The target is shikimate kinase from a Bacteroidales bacterium: MMRIFLTGYMGSGKSTLGKRLANKLGLSFIDLDEYFEQKFKTSISLFFERFGEASFRRLEHEVLREVIKKFDDVVISSGGGTPCYDNNMDLMNRNGTTIYMKLPAGVLAFRLSKSPFRYKRPMLKGLDKNSMLQTITRHLEEREVFYSQSKIVIDAHKSTVEKIAELIINAI

The starting design is a 75-residue minibinder: MKKKEKEEEKFFAEALQELLDFRSENPDEISDEFVKLLFKLVFYIANGGKKNKKKIKKPIKKLKKLVKEFKKKKQ

The site is mostly helical. The target's Phe40, Leu46, Phe47, Phe51, Leu59 and Val63 offer hydrophobic surface, among charged residues such as Arg50, Arg58, Glu62, Arg65 and Lys69. The binder meets it with its first two helices, and every replacement below is in the binder. All structures, and all verdicts on whether binding rises, falls or holds, come from computation rather than measurement.

Ile45 touches target Phe51, Ala46 touches target Thr42, and both backbones hydrogen-bond to target Arg50. What happens if we change isoleucine 45 to leucine and alanine 46 to methionine?

Prediction: The mutant ranks better and becomes the running best, so both replacements carry forward. Leu45 keeps the old contacts, while Met46 reaches target Thr42, Leu46, Phe47, Arg50 and Phe51, plausibly filling hydrophobic space that alanine left open. Binder Leu16 also gains target Phe47 and Phe51, and binder Asp21 pairs with target Arg58.

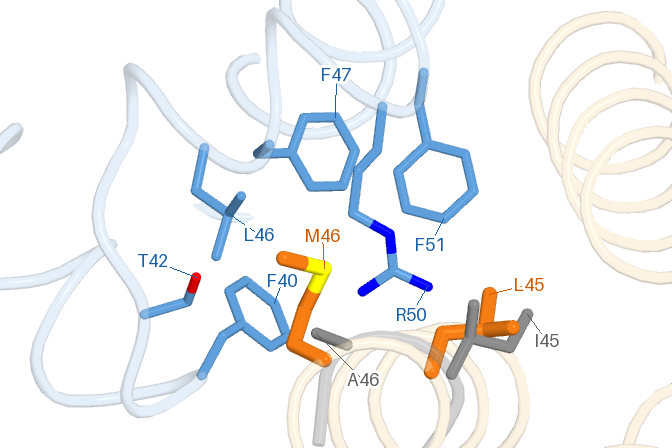
Isoleucine 45 to leucine and alanine 46 to methionine near target Phe47, Arg50 and Phe51, with old side chains gray, new ones orange and target residues blue. Only one of the repeated predictions is pictured each time, with dashes for its possible hydrogen bonds; the text goes by what most predictions agree on, which may be fewer bonds.

Now take aspartate 21 to leucine and leucine 45 to methionine. What follows, given Asp21's salt bridge to target Arg58 and Leu45's contacts with target Arg50 and Phe51?

Prediction: Predicted affinity is about the same, and the running best stays. Leu21 lies against Arg58 and Met45 preserves the contacts, suggesting the salt bridge is dispensable.

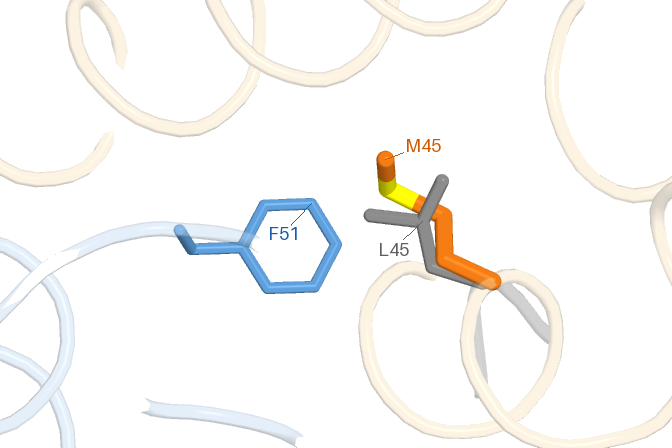
Leucine 45 to methionine, beside target Phe51.

Phe43 rests on target Phe40 and Lys41. What about phenylalanine 43 to methionine, with aspartate 21 to glutamate at the Arg58 salt bridge?

Prediction: The ranking hardly moves, so neither is kept. Glu21 touches Arg58 without a bridge, and Met43 covers the same partners, so a ring seems optional there.

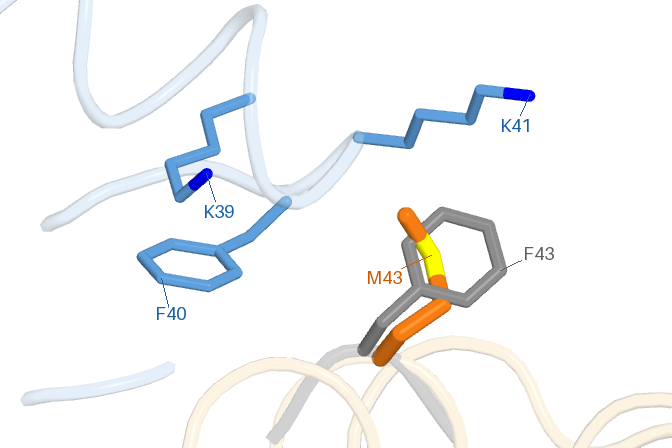
Phenylalanine 43 to methionine, near target Phe40 and Lys41.

Ala13 and Leu45 both touch target Phe51. How do alanine 13 to serine and leucine 45 to valine fare?

Prediction: This mutant ranks far worse. Val45 retains its contacts, but Ser13 only grazes target Arg50 and Phe51, and binder Leu20 loses target Arg58 and Leu59. A hydroxyl may suit this greasy spot badly, or valine may weaken the helix.

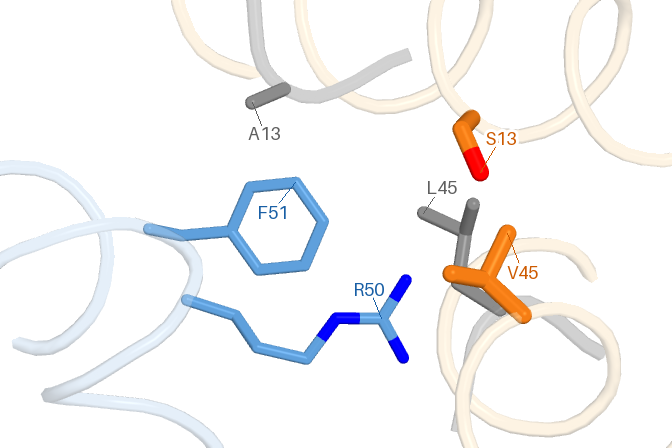
Alanine 13 to serine and leucine 45 to valine, near target Arg50 and Phe51.

Binder Phe39 spans target Lys39, Phe40, Leu59, Glu62, Val63 and Glu66, while Met46 sits by target Phe47 and Phe51. What of phenylalanine 39 to isoleucine with methionine 46 to phenylalanine?

Prediction: Predicted affinity is much lower. Phe46 keeps methionine's partners, but Ile39 reaches only Lys39 and Phe40. The ring's lost reach is a likely cause, though crowding at 46 could contribute.

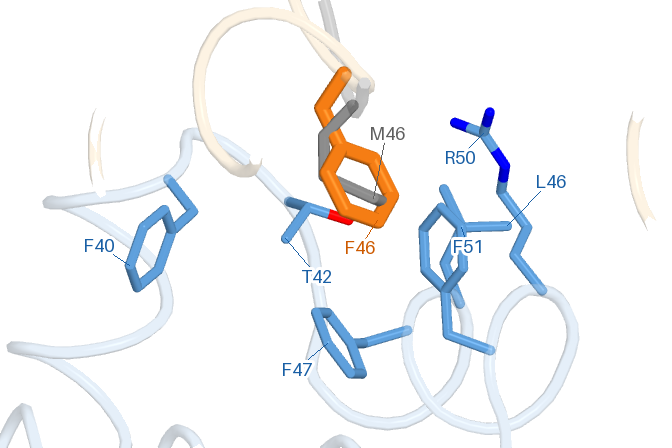
Methionine 46 to phenylalanine, among target Leu46, Phe47 and Phe51.

Binder Val42 nestles against target Phe40, Phe47 and Leu59, and Ala13 against target Phe51. What do alanine 13 to isoleucine and valine 42 to tyrosine do?

Prediction: The predicted effect is strongly negative. Both keep their partners and Tyr42 adds Phe51, yet binder Leu16 loses Phe47 and Phe51. The extra bulk may disturb a close fit.

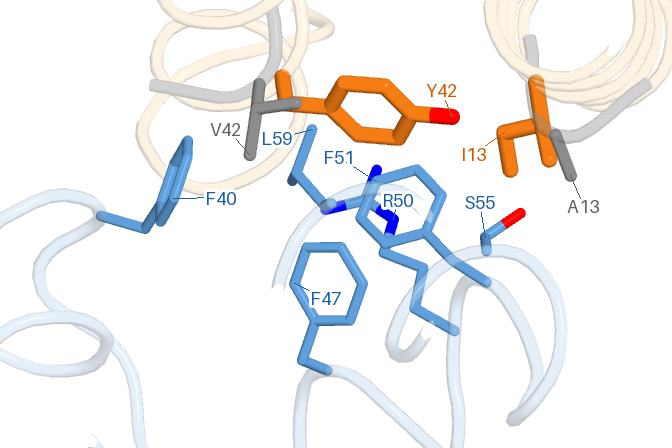
Alanine 13 to isoleucine and valine 42 to tyrosine, near target Phe40, Phe47 and Phe51.

Gln17 only brushes target Ser55, whereas Val42 sits in that hydrophobic cluster. What comes of glutamine 17 to valine and valine 42 to arginine?

Prediction: The mutant ranks far worse, and its placement is too uncertain to read contacts from. Burying arginine's charge among hydrophobic side chains is a plausible cause.

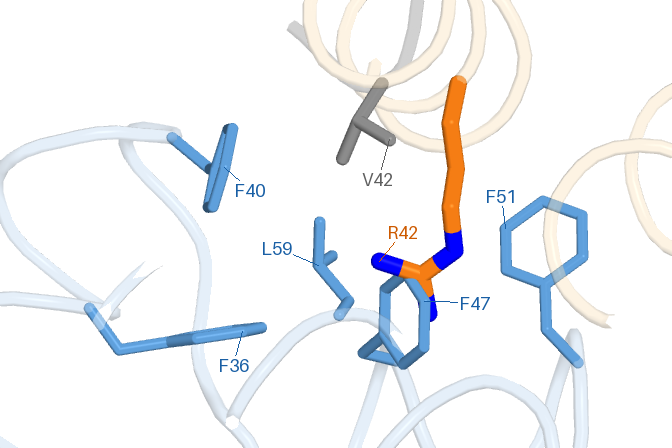
Valine 42 to arginine, laid onto the earlier design's pose near target Phe40, Phe47 and Leu59.

Glu9 forms a salt bridge with target Arg50, and Phe39 stretches from target Phe40 to Glu66. Where do glutamate 9 to tryptophan and phenylalanine 39 to glycine leave us?

Prediction: We get a poorer predicted binder. Trp9 finds no lasting partner and Gly39 scarcely meets Phe40, so either loss could matter.

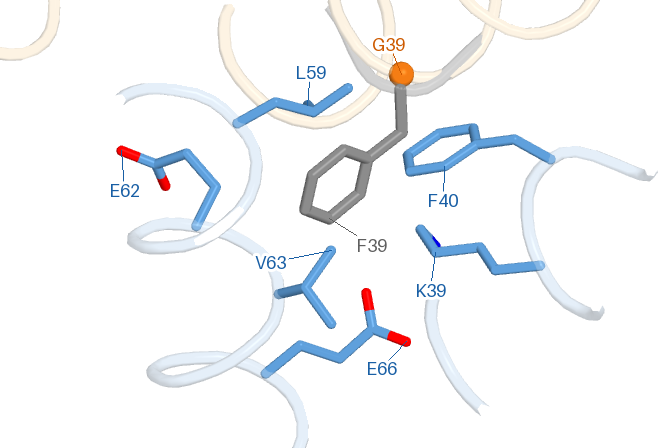
Phenylalanine 39 to glycine, facing target Phe40, Leu59 and Val63.

Arg23 lies against target Glu62 and pairs with its charge, though close to the like-charged target Arg65. What if we combine arginine 23 to leucine with phenylalanine 39 to methionine, at that same broad contact?

Prediction: The pair is predicted to destabilize the complex greatly. Leu23 touches Glu62 but cannot bridge to it, and Met39 misses target Leu59 and Glu66. Both charge pairing and the ring's breadth may count.

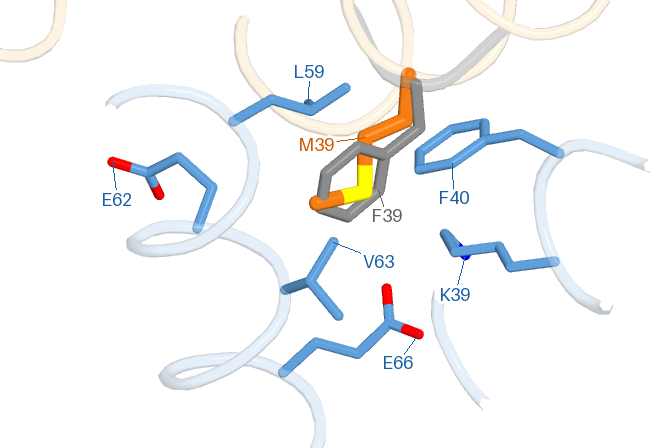
Phenylalanine 39 to methionine, facing target Phe40, Leu59 and Glu62.

Binder Asn47 hydrogen-bonds to the backbone of target Phe40. How does asparagine 47 to isoleucine do alongside arginine 23 to serine, at the bridge to target Glu62?

Prediction: It ranks much worse. Ser23 makes only a hydrogen bond to Glu62, and Ile47 trades its bond for contact with target Lys41. New contacts from binder Gln17 and Leu38 apparently cannot compensate.

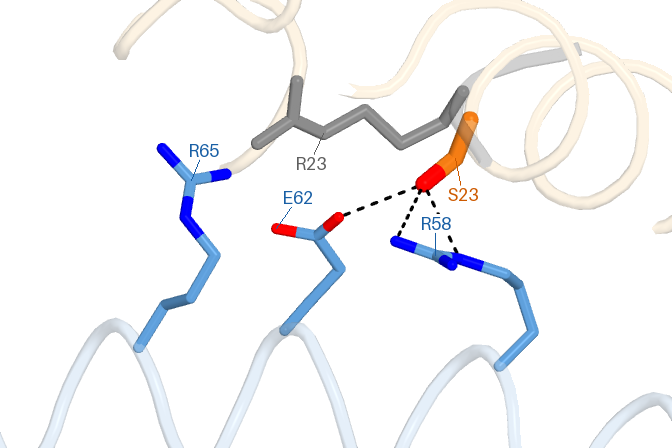
Arginine 23 to serine, near target Arg58, Glu62 and Arg65.

Leu20 lies across target Ser55, Arg58 and Leu59, and Glu9 pairs with target Arg50. What results from glutamate 9 to glutamine and leucine 20 to lysine?

Prediction: Predicted affinity is lower. Gln9 gives up the bridge and touches target Phe51. Lys20 gains a bridge to target Asp86, but leaves Leu59 and sits near positive Arg58, probably a poor exchange.

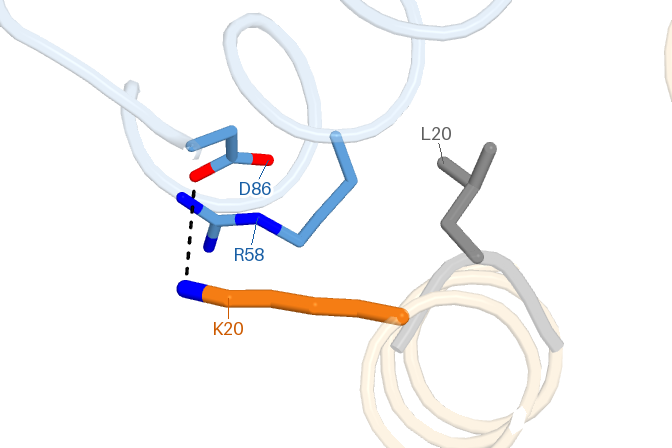
Leucine 20 to lysine near target Arg58 and Asp86, with the old binder laid onto the new pose.

Phe39 and Phe43 share target Phe40 as a partner. What is the effect of phenylalanine 39 to glutamine with phenylalanine 43 to leucine?

Prediction: The predicted effect is negative. Leu43 keeps its contacts. Gln39 hydrogen-bonds to target Lys39 but loses target Leu59, Glu62, Val63 and Glu66, making it the likelier cause.

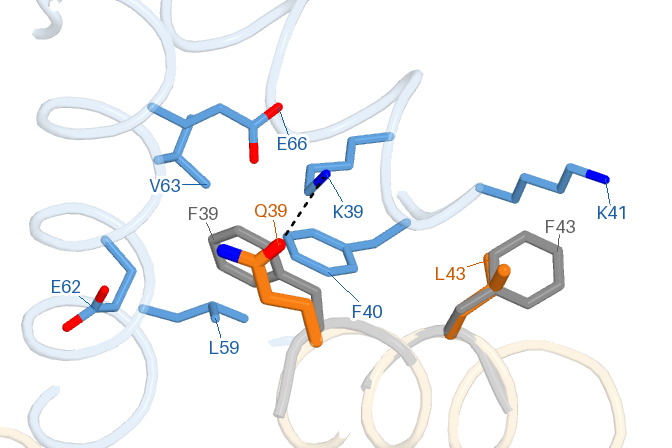
Phenylalanine 39 to glutamine and phenylalanine 43 to leucine, around target Lys39, Phe40 and Lys41.

Return to Glu9, paired with target Arg50, and Phe39, spread over target Phe40 and its neighbors. What about glutamate 9 to tyrosine with phenylalanine 39 to alanine?

Prediction: This is a much poorer predicted binder. Tyr9 hydrogen-bonds to Arg50 and touches target Phe51, but Ala39 hardly reaches the target, probably leaving a gap. The contacts do not explain why the glycine mutant suffers less.

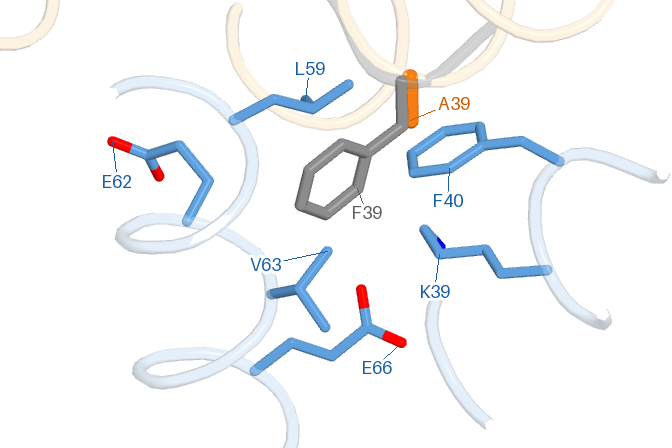
Phenylalanine 39 to alanine, facing target Phe40, Leu59 and Val63.

Ala13 touches target Phe51, and Asn47 bonds to target Phe40's backbone. How do alanine 13 to methionine and asparagine 47 to tyrosine compare?

Prediction: The mutant ranks worse. Met13 still meets Phe51, and Tyr47 bonds to the backbone of both Phe40 and target Lys41. Binder Leu16 loses target Phe47, but the contacts otherwise offer little explanation.

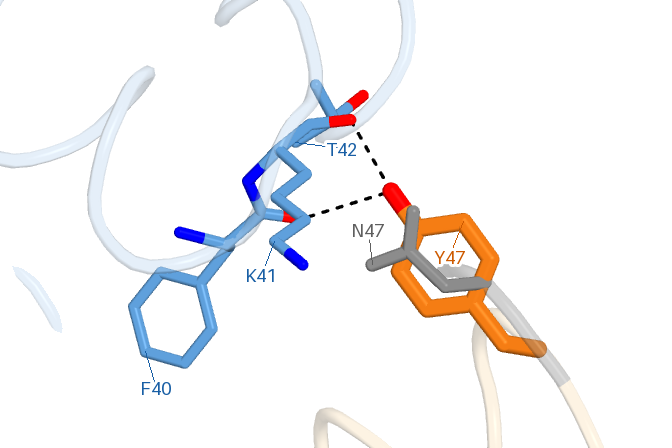
Asparagine 47 to tyrosine, near target Phe40, Lys41 and Thr42.

Arg23 bridges to target Glu62, while Pro59, in the binder's third helix, has no steady target partner. What do arginine 23 to lysine and proline 59 to isoleucine bring?

Prediction: Predicted affinity is higher, and both carry forward into a new running best. Lys23 keeps the bridge, still near target Arg65, which binder Asp28 now pairs with. Ile59 stays off the interface, but removing proline may steady its helix. Neither replacement can be credited alone.

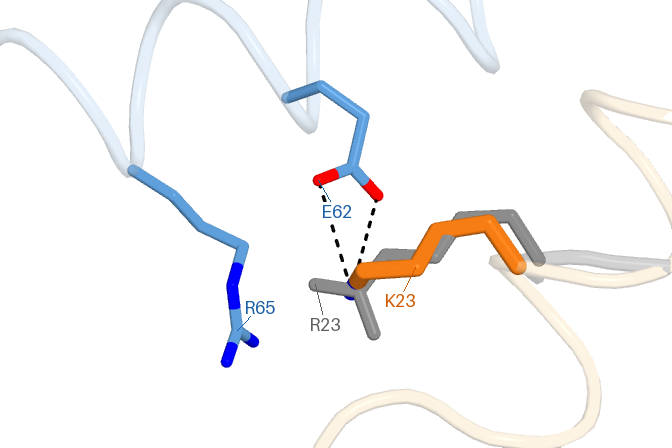
Arginine 23 to lysine, near target Glu62 and Arg65.

Glu14 makes no lasting target contact, and the backbone of Pro27, in a binder loop, hydrogen-bonds to target Arg65. What happens with glutamate 14 to lysine and proline 27 to glycine?

Prediction: The mutant ranks about level, and the running best stands. Neither new residue holds a target contact, so that backbone bond seems to matter little.

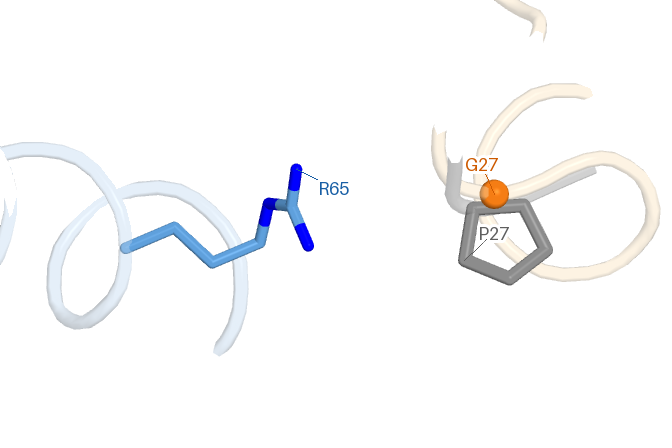
Proline 27 to glycine, near target Arg65.

Phe39 and Val42 both touch target Phe40 and Leu59. What of phenylalanine 39 to valine with valine 42 to threonine?

Prediction: They are predicted to destabilize the complex substantially. Val39 retains only target Lys39 and Phe40, and Thr42 loses target Phe47. Less hydrophobic coverage is the likely reason.

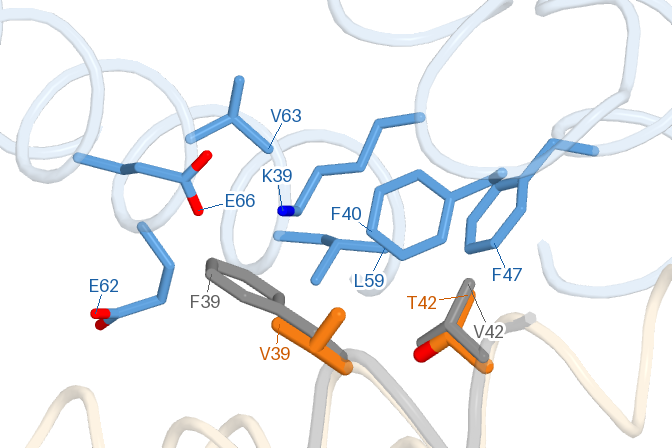
Phenylalanine 39 to valine and valine 42 to threonine, near target Phe40, Phe47 and Leu59.

The overall best carries Lys23, Leu45, Met46 and Ile59. It ranks better than the start, and its interface is predicted with confidence: MKKKEKEEEKFFAEALQELLDFKSENPDEISDEFVKLLFKLVFYLMNGGKKNKKKIKKIIKKLKKLVKEFKKKKQ

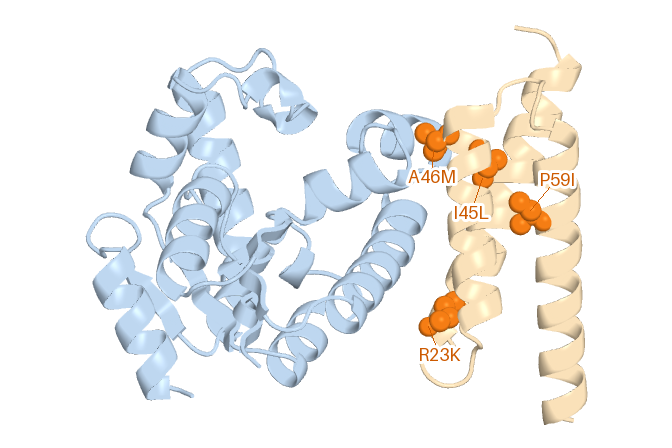
The final complex, target pale blue and binder pale orange, with side chains that differ from the start as orange spheres.

What does this target want? Replacements came in pairs, so each preference is an inference. The predictions favor a hydrophobic center on the binder: a broad phenylalanine at 39, a compact valine at 42, and leucine or methionine at 45 beside methionine at 46. Together these cover the target's Phe40, Phe47, Phe51 and Leu59, supported by binder Ala13, Leu16 and Leu20.

Around that center, they favor a positive charge at binder position 23 facing target Glu62, and keeping binder Glu9 and Asn47 for their polar contacts. Binder positions 14, 21, 27 and 43 look more forgiving. They disfavor shrinking position 39, enlarging 13 or 42, and putting polar or charged groups into the hydrophobic center, even when doing so adds a new contact.